Mutating a minibinder against ribonuclease P protein component

The target is the ribonuclease P protein component from the Patescibacteria group.

Target sequence: MIPKDKRLISKKDFSRVFSKGRIFHGRGLSAKICRNSLEFSRFGLVISTKVSKKAVLRNKARRRLRSIVGRLLPSIKGNQDVAILARKEVLDMTFEQIETSTIHLLEKVGLLKSGDQP

Starting binder, the first reference: NPELENTIRSMNFNFDILAEQEDPKIKKEVKRLRKKAEKALKKYGPDDPRLLKALKEVLQKLINIIYDLNGIGQ

Co-folded model of the target and the binder:
């Protein structure tokens, strides 16, 4: 579960990410990212209509992504607003494969903590 | 023009997100927005500020649709 204060909620901030954000691609996922002025990062989860016409399957994909991002939050640097888009390929991926793809995507963006050294 | 290229790339990304939408009102609006973008691309050269302005308007309307469909504000 992603805490509410770490969710990308406002239309203004979402629009900024989707209009100006840099685009990164990974297996089954894409990300758009913009720097924010907060000490923490915020996440918005977008499920493409191409994933499935069935709401049950889209909601499953959303719950899996929400769980994965929530578990990764301690390892995620601040100062970024991130929109993660799930593509249709996620339906053919295991939870572990989606988690690995999310980790690789966040690494590519430079958002994972490398260490706490002063 | 990097700003134009980024706007086009973002616009196409958002069109792709909405490509298979079945809601008739949304399908009609996406079709209208696609035509507006195509008309602007045919009418204006790449350095004409009216092109960038038109494409940014299309992009913002696409983003608003995606925002609403995914319940982001909930």
């Amino acid at each position: 579960m992603i805490p509410k204060d770490k969710r990308l909620i406002s239309k203004k901030d979402f629009s900024r990410v989707f209009s100006k954000g840099r685009i990164f691609h990974g297996r089954g996922l894409s990300a758009k990212i913009c720097r924010n002025s907060l000490e923490f990062s915020r996440f918005g989860l977008v499920i493409s209509t191409k994933v499935s016409k069935k709401a049950v399957l889209r909601n499953k994909a959303r719950r899996r992504l929400r769980s994965i991002v929530g578990r990764l939050l301690p390892s995620i640097k601040g100062n970024q607003d991130v929109a993660i888009l799930a593509r249709k390929e996620v339906l053919d991926m295991t939870f572990e494969q989606i988690e690995t793809s999310t980790i690789h995507l966040l690494e590519k963006v430079g958002l994972l903590k490398s260490g706490d050294q002063p | 023009n990097p700003e134009l290229e980024n706007t086009i790339r973002s616009m196409n990304f958002n069109f792709d997100i909405l490509a298979e939408q079945e809601d008739p009102k949304i399908k009609k609006e996406v079709k209208r927005l696609r035509k507006k973008a195509e008309k602007a691309l045919k009418k204006y050269g790449p350095d004409d500020p009216r092109l960038l302005k038109a494409l940014k308007e299309v992009l913002q309307k696409l983003i608003n649709i995606i925002y609403d469909l995914n319940g982001i504000g909930q």

All structures here are computer models, and the effects on binding are predicted from them rather than measured.

1. Problem: Is E20Y likely to make the binder stickier toward the target? Solution: No, binding is likely about unchanged. Glu20, in a binder loop, rests against target Lys50. Tyrosine keeps that contact, adds packing on target Thr49 and hydrogen-bonds to it through its own backbone. These additions bring no clear benefit, and the starting binder remains the reference.

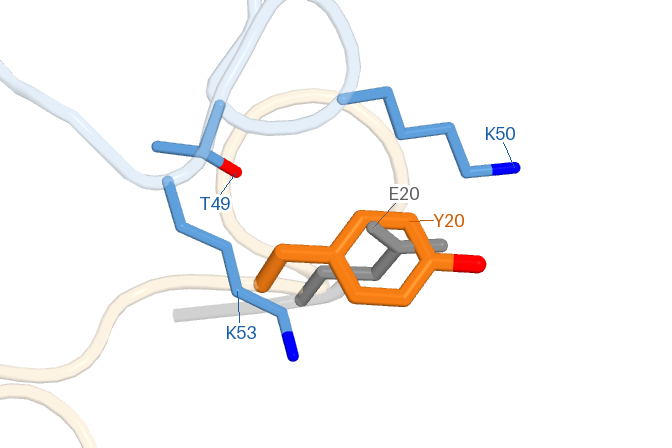
E20Y near target Thr49, Lys50 and Lys53, with the old side chain gray, the new one orange and target residues blue. In every panel, a dashed line is a polar contact in that particular model; some don't hold up in repeat predictions, and the text doesn't count them.

2. Problem: Do S10Y and E20F together leave predicted affinity intact? Solution: No, it drops, and the reference stays. Ser10, on the binder's first helix, hydrogen-bonds to target Lys32, while Glu20 touches target Lys50. The variant cannot be placed reliably on the target, so its contacts are unknown. A ring may be too bulky at position 10, but neither mutation is tested alone.

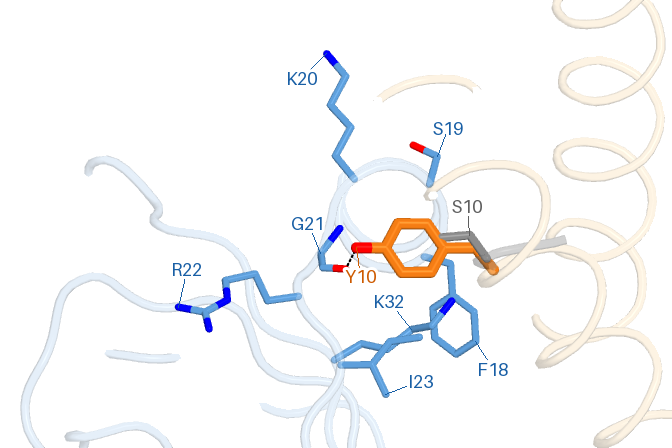
S10Y beside target Phe18, Ser19, Ile23 and Lys32.

3. Problem: Hypothetically, would N14A make this binder worse at binding the target or better? Solution: Much better, by prediction. Asn14, on the binder's first helix, presses against target Phe18, which alanine only grazes. Binder Ile17 gains packing on target Val46 and a backbone-to-backbone hydrogen bond with target Thr49, and binder Asn6 bonds to the backbone of target Ser19. Removing a polar amide beside an aromatic ring probably lets the helix settle more favorably. N14A enters the reference.

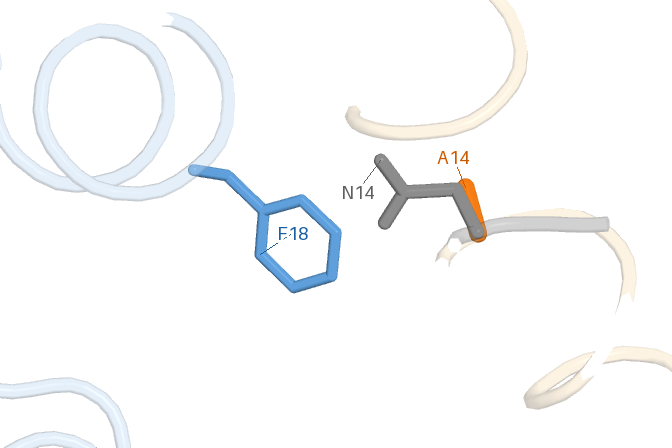
N14A beside target Phe18.

4. Problem: Does E20D make this a weaker binder in the models? Solution: No, predicted binding is about the same. Glu20 in the binder loop now only brushes target Thr49 and Lys50, and the shorter aspartate does likewise with the same charge. Side-chain length seems to matter little here, and the reference keeps Glu20.

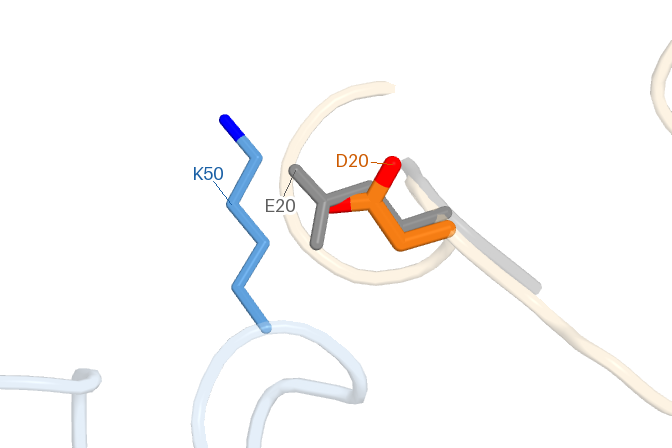
E20D beside target Lys50.

5. Problem: Is I17V likely to make the binder stickier? Solution: No, likely about unchanged. Ile17, on the binder's first helix, packs against target Phe18, Val46 and Leu85. Of these, the smaller valine reaches only Leu85, but it preserves the backbone hydrogen bonding to target Thr49. That bonding and a branched hydrophobic side chain may be enough. The reference keeps Ile17.

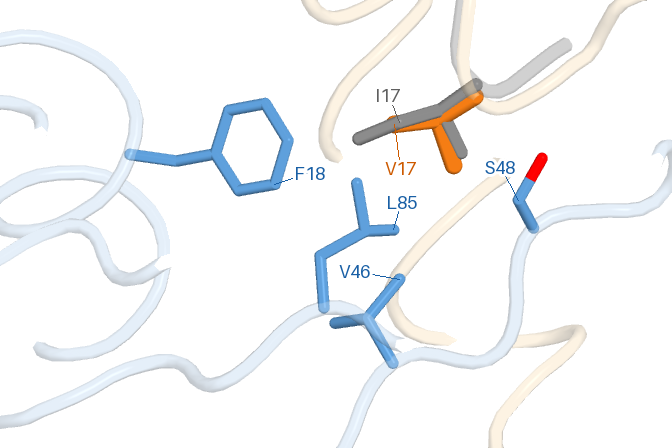
I17V among target Phe18, Val46, Ser48 and Leu85.

6. Problem: Do N6Q and E22W together leave predicted affinity intact? Solution: It actually increases. On the binder's first helix, Asn6 hydrogen-bonds to the backbone of target Ser19, whereas the longer glutamine bonds to the backbone of target Lys20 and packs against that residue. In the binder loop, Glu22 gives up a salt bridge with target Lys53, and tryptophan lies against target Ser52 and Lys53. A broad ring may suit lysine's hydrocarbon stem, though the gain belongs to the pair. Both mutations enter the reference.

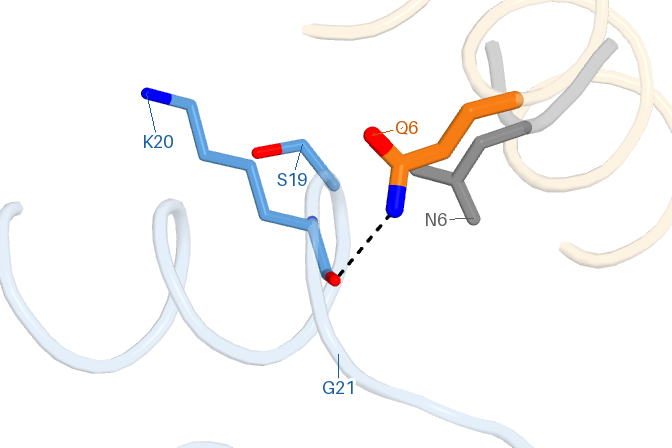
N6Q near target Ser19, Lys20 and Gly21.

7. Problem: Hypothetically, would Y67L make binding worse or better? Solution: Much worse, by prediction. Tyr67, on the binder's third helix, hydrogen-bonds to the backbone of target Ile9 and covers target Ile9, Ser10, Lys11 and Phe14. Leucine touches only Lys11 and Phe14, and binder Ile63 and Ile66 also lose contact with target Phe14. Tyrosine's broad ring and hydroxyl together probably anchor this helix. The reference keeps Tyr67.

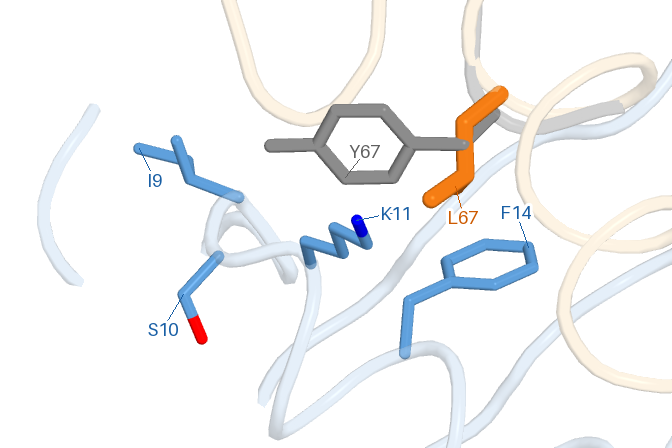
Y67L beside target Ile9, Ser10, Lys11 and Phe14.

8. Problem: Do E20H and N70W together make this a weaker binder in the models? Solution: Yes, far weaker. Asn70, on the binder's third helix, packs on target Val46 and hydrogen-bonds to target Arg62 and the backbone of target Ile47. Tryptophan abandons all of these and rests on target Thr49. In the binder loop, His20 keeps Glu20's contact with target Lys50 but loses those with Thr49. Position 20 has tolerated other mutations, so suspicion falls on N70W, without proof. The reference stays.

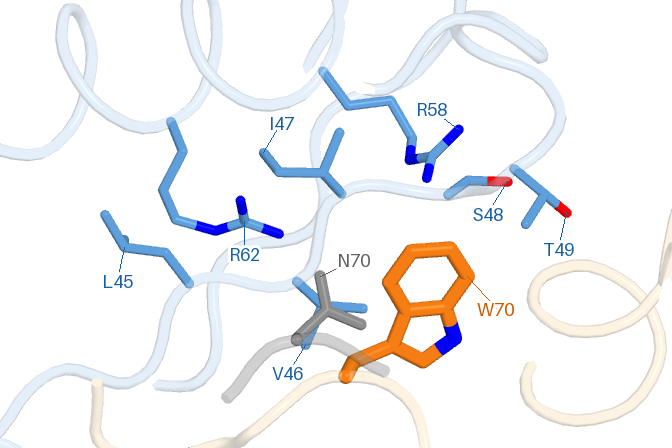
N70W near target Val46, Ile47, Thr49 and Arg62.

9. Problem: Is A14N likely to make the binder stickier? Solution: No, likely far less sticky. Ala14 on the binder's first helix scarcely meets target Phe18, while the restored asparagine hydrogen-bonds to its backbone. However, binder Ser10 loses its own bond to that backbone, binder Phe13 leaves target Ser30, and binder Ile17 leaves target Val46. As variant 3 suggests, the larger polar side chain seems to disturb its neighbors' fit. The reference keeps Ala14.

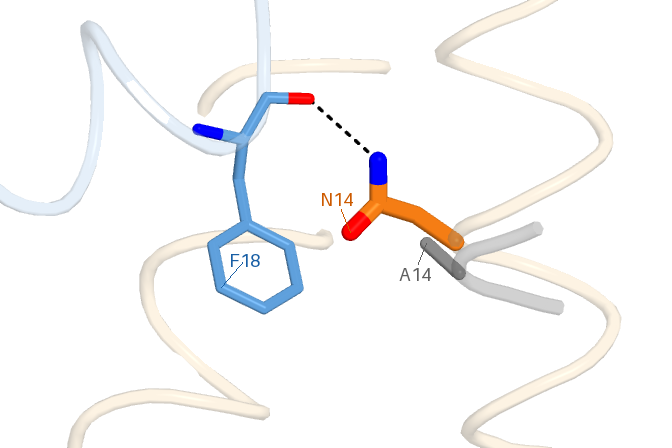
A14N beside target Phe18.

10. Problem: Do L18F and I63V together leave predicted affinity intact? Solution: No, it drops. On the binder's first helix, phenylalanine at position 18 grazes target Thr49 just as leucine does. On the third helix, Val63 meets the same target residues as Ile63: Phe14, Ser15 and Phe18. Binder Glu20 loses its hold on target Thr49, but the contacts do not show which mutation is responsible. Neither is kept.

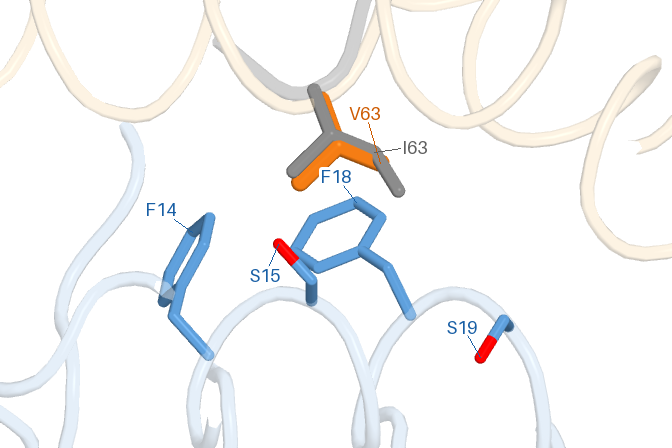
I63V against target Phe14, Ser15, Phe18 and Ser19.

11. Problem: Hypothetically, would Q6M make binding worse or better? Solution: Neither, by prediction. Gln6 on the binder's first helix packs on target Lys20 and hydrogen-bonds to its backbone, while methionine only skims target Ser19, Lys20, Gly21 and Lys32. The bond thus looks dispensable, which hints that E22W matters more in variant 6. The reference keeps Gln6.

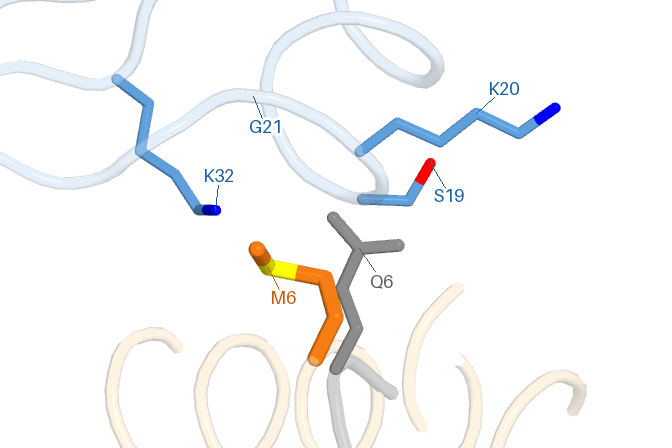
Q6M near target Ser19, Lys20, Gly21 and Lys32.

12. Problem: Does I63N make this a weaker binder in the models? Solution: Yes, far weaker. Ile63 on the binder's third helix lies against target Phe14, Ser15 and Phe18. Asparagine loses Phe14 and gains a hydrogen bond to target Ser19. That bond probably cannot repay the cost of putting a polar group on an aromatic patch. The reference keeps Ile63.

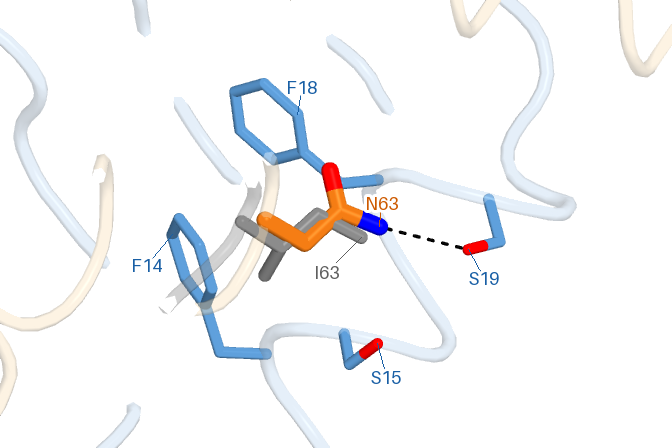
I63N against target Phe14, Ser15, Phe18 and Ser19.

13. Problem: Are Q6Y and N70L together likely to make the binder stickier? Solution: No, likely far less sticky. Binder Tyr6 finds no stable partner where Gln6 holds target Lys20. Binder Leu70 bonds to target Arg62 through its backbone but loses Asn70's contacts with target Val46 and Ile47. Leucine resembles asparagine in size yet has no amide for hydrogen bonding, a plausible cause, although Q6Y may contribute. The reference stays.

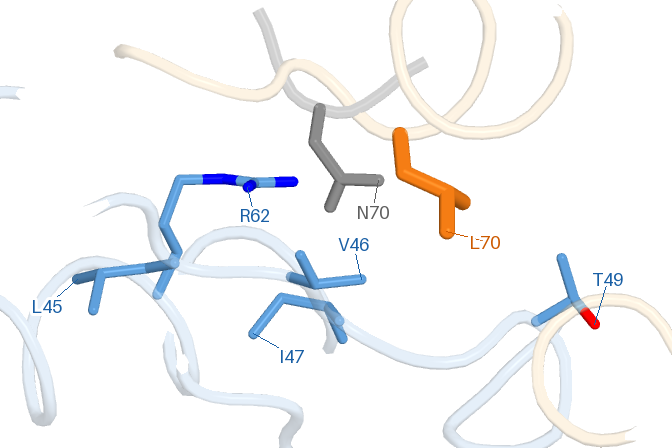
N70L near target Val46, Ile47, Thr49 and Arg62.

14. Problem: Does I72V leave predicted affinity intact? Solution: No, it drops. Ile72, in the loop after the binder's third helix, spans target Phe14 and Gly44, whereas valine reaches only Phe14. The missing carbon probably leaves a gap over the glycine, and a new salt bridge from binder Asp68 to target Lys11 does not compensate. The reference keeps Ile72.

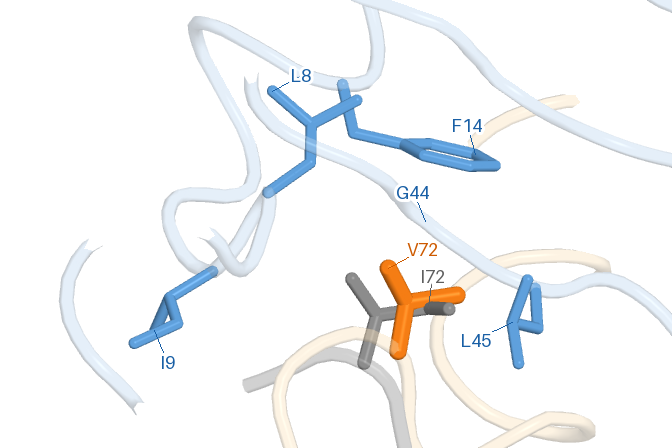
I72V near target Ile9, Phe14 and Gly44.

15. Problem: Hypothetically, would N70H make binding worse or better? Solution: Much worse, by prediction. Like Asn70, histidine on the binder's third helix packs on target Val46 and bonds to the backbone of target Ile47. It adds packing on target Ile47 and Ser48 but loses the bond to target Arg62, and binder Ile17 lets go of target Val46 and Thr49. Taken with the tryptophan and leucine variants, this suggests that both asparagine's compact shape and its bonding pattern matter. The reference keeps Asn70.

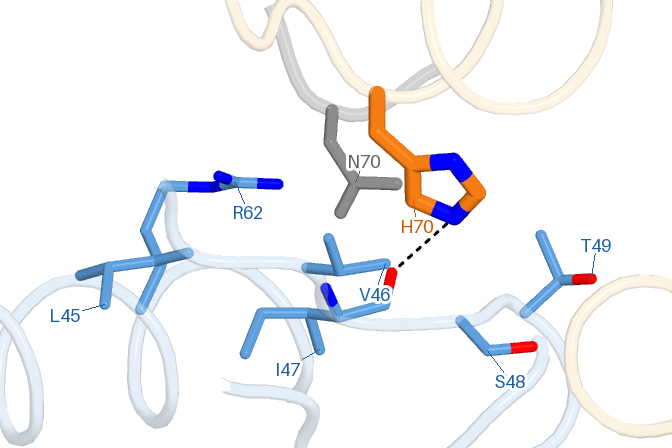
N70H near target Val46, Ile47, Ser48, Thr49 and Arg62.

16. Problem: Do L18W and Q21Y together make this a weaker binder in the models? Solution: Yes, weaker. Binder Leu18 and the nearby loop residue Gln21 make only glancing contact with target Thr49. Trp18 now packs on Thr49, and Tyr21 on target Lys53, but binder Ile17 loses target Val46 and binder Glu20 loses Thr49. The added bulk may shift this stretch of binder, though the two effects cannot be separated. Neither mutation is kept.

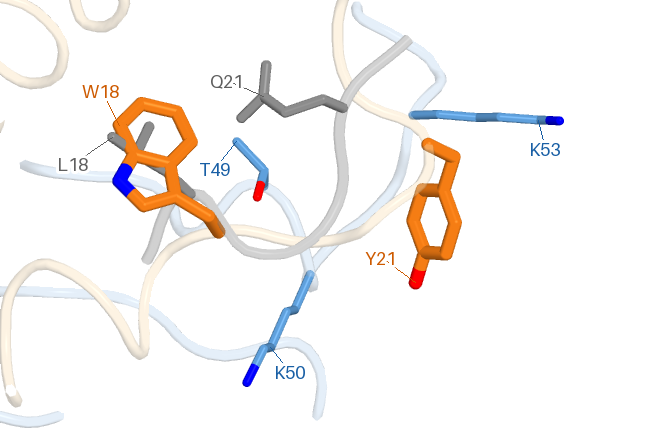
Q21Y and L18W near target Thr49, Lys50 and Lys53.

17. Problem: Is Q21A likely to make the binder stickier? Solution: Yes, likely stickier. Gln21 in the binder loop hardly reaches target Thr49, whereas Ala21 hydrogen-bonds to it through its own backbone. Binder Ala19 gains a similar bond, and binder Trp22 reaches target Arg58, although binder Ile17 loses a bond to target Ser48. A small side chain probably lets the loop close around Thr49. Q21A enters the reference.

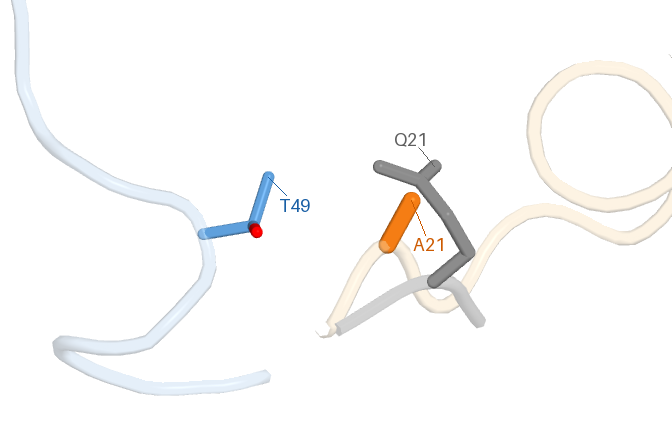
Q21A beside target Thr49.

18. Problem: Does S10N leave predicted affinity intact? Solution: Yes, essentially intact. Ser10 on the binder's first helix hydrogen-bonds to target Lys32 and the backbones of target Phe18 and Ser19. Asparagine retains the Lys32 and Ser19 bonds, while binder Gln6 loses target Lys20. Either small polar residue appears to serve, and the reference keeps Ser10.

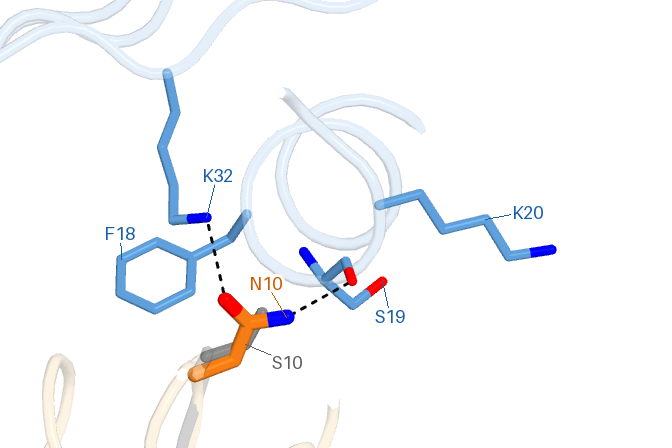
S10N near target Phe18, Ser19, Lys20 and Lys32.

The best design carries N6Q, N14A, Q21A and E22W. It has a confidently modelled interface and is predicted to bind far better than the starting binder.

Final binder: NPELEQTIRSMNFAFDILAEAWDPKIKKEVKRLRKKAEKALKKYGPDDPRLLKALKEVLQKLINIIYDLNGIGQ

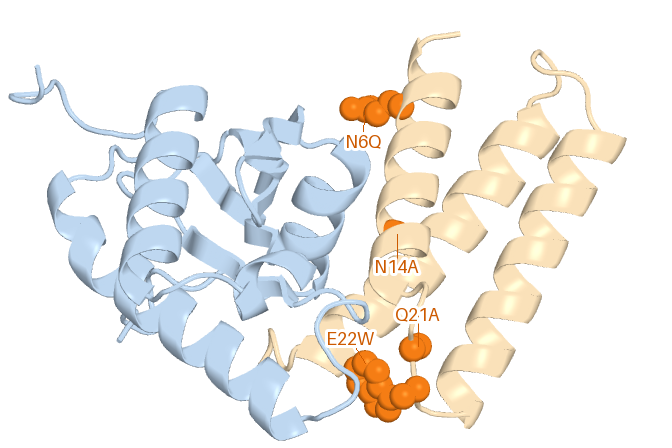
The final complex, with the target pale blue, the binder pale orange and side chains that differ from the start as orange spheres.

The predictions favor hydrophobic cover for target Phe14, Phe18, Val46 and Leu85, supplied by binder Phe13, Ile17, Ile63, Ile66, Tyr67 and Ile72. Phe13 and Ile66 are untested, and position 17 accepts valine, but 63 appears to need a nonpolar side chain and 72 the reach of isoleucine. Binder Tyr67 and Asn70 combine packing with hydrogen bonds to the target backbone, and every variant replacing either is predicted to bind far worse.

The models also favor alanine at binder position 14, opposite target Phe18, and at 21, where the binder loop bonds to target Thr49. A small polar residue suits binder position 10, while 6 and 20 allow some variety. Trp22 against target Lys53 and Arg58 looks useful, though it is never tested alone.

The predictions argue against asparagine at binder positions 14 and 63, and against leucine at 67, valine at 72 or histidine at 70. Aromatic rings at 10, 18 and 21 also warrant caution, although they appear only in paired mutations. A new hydrogen bond or extra packing is no guarantee of better predicted binding, especially when neighboring residues lose their fit.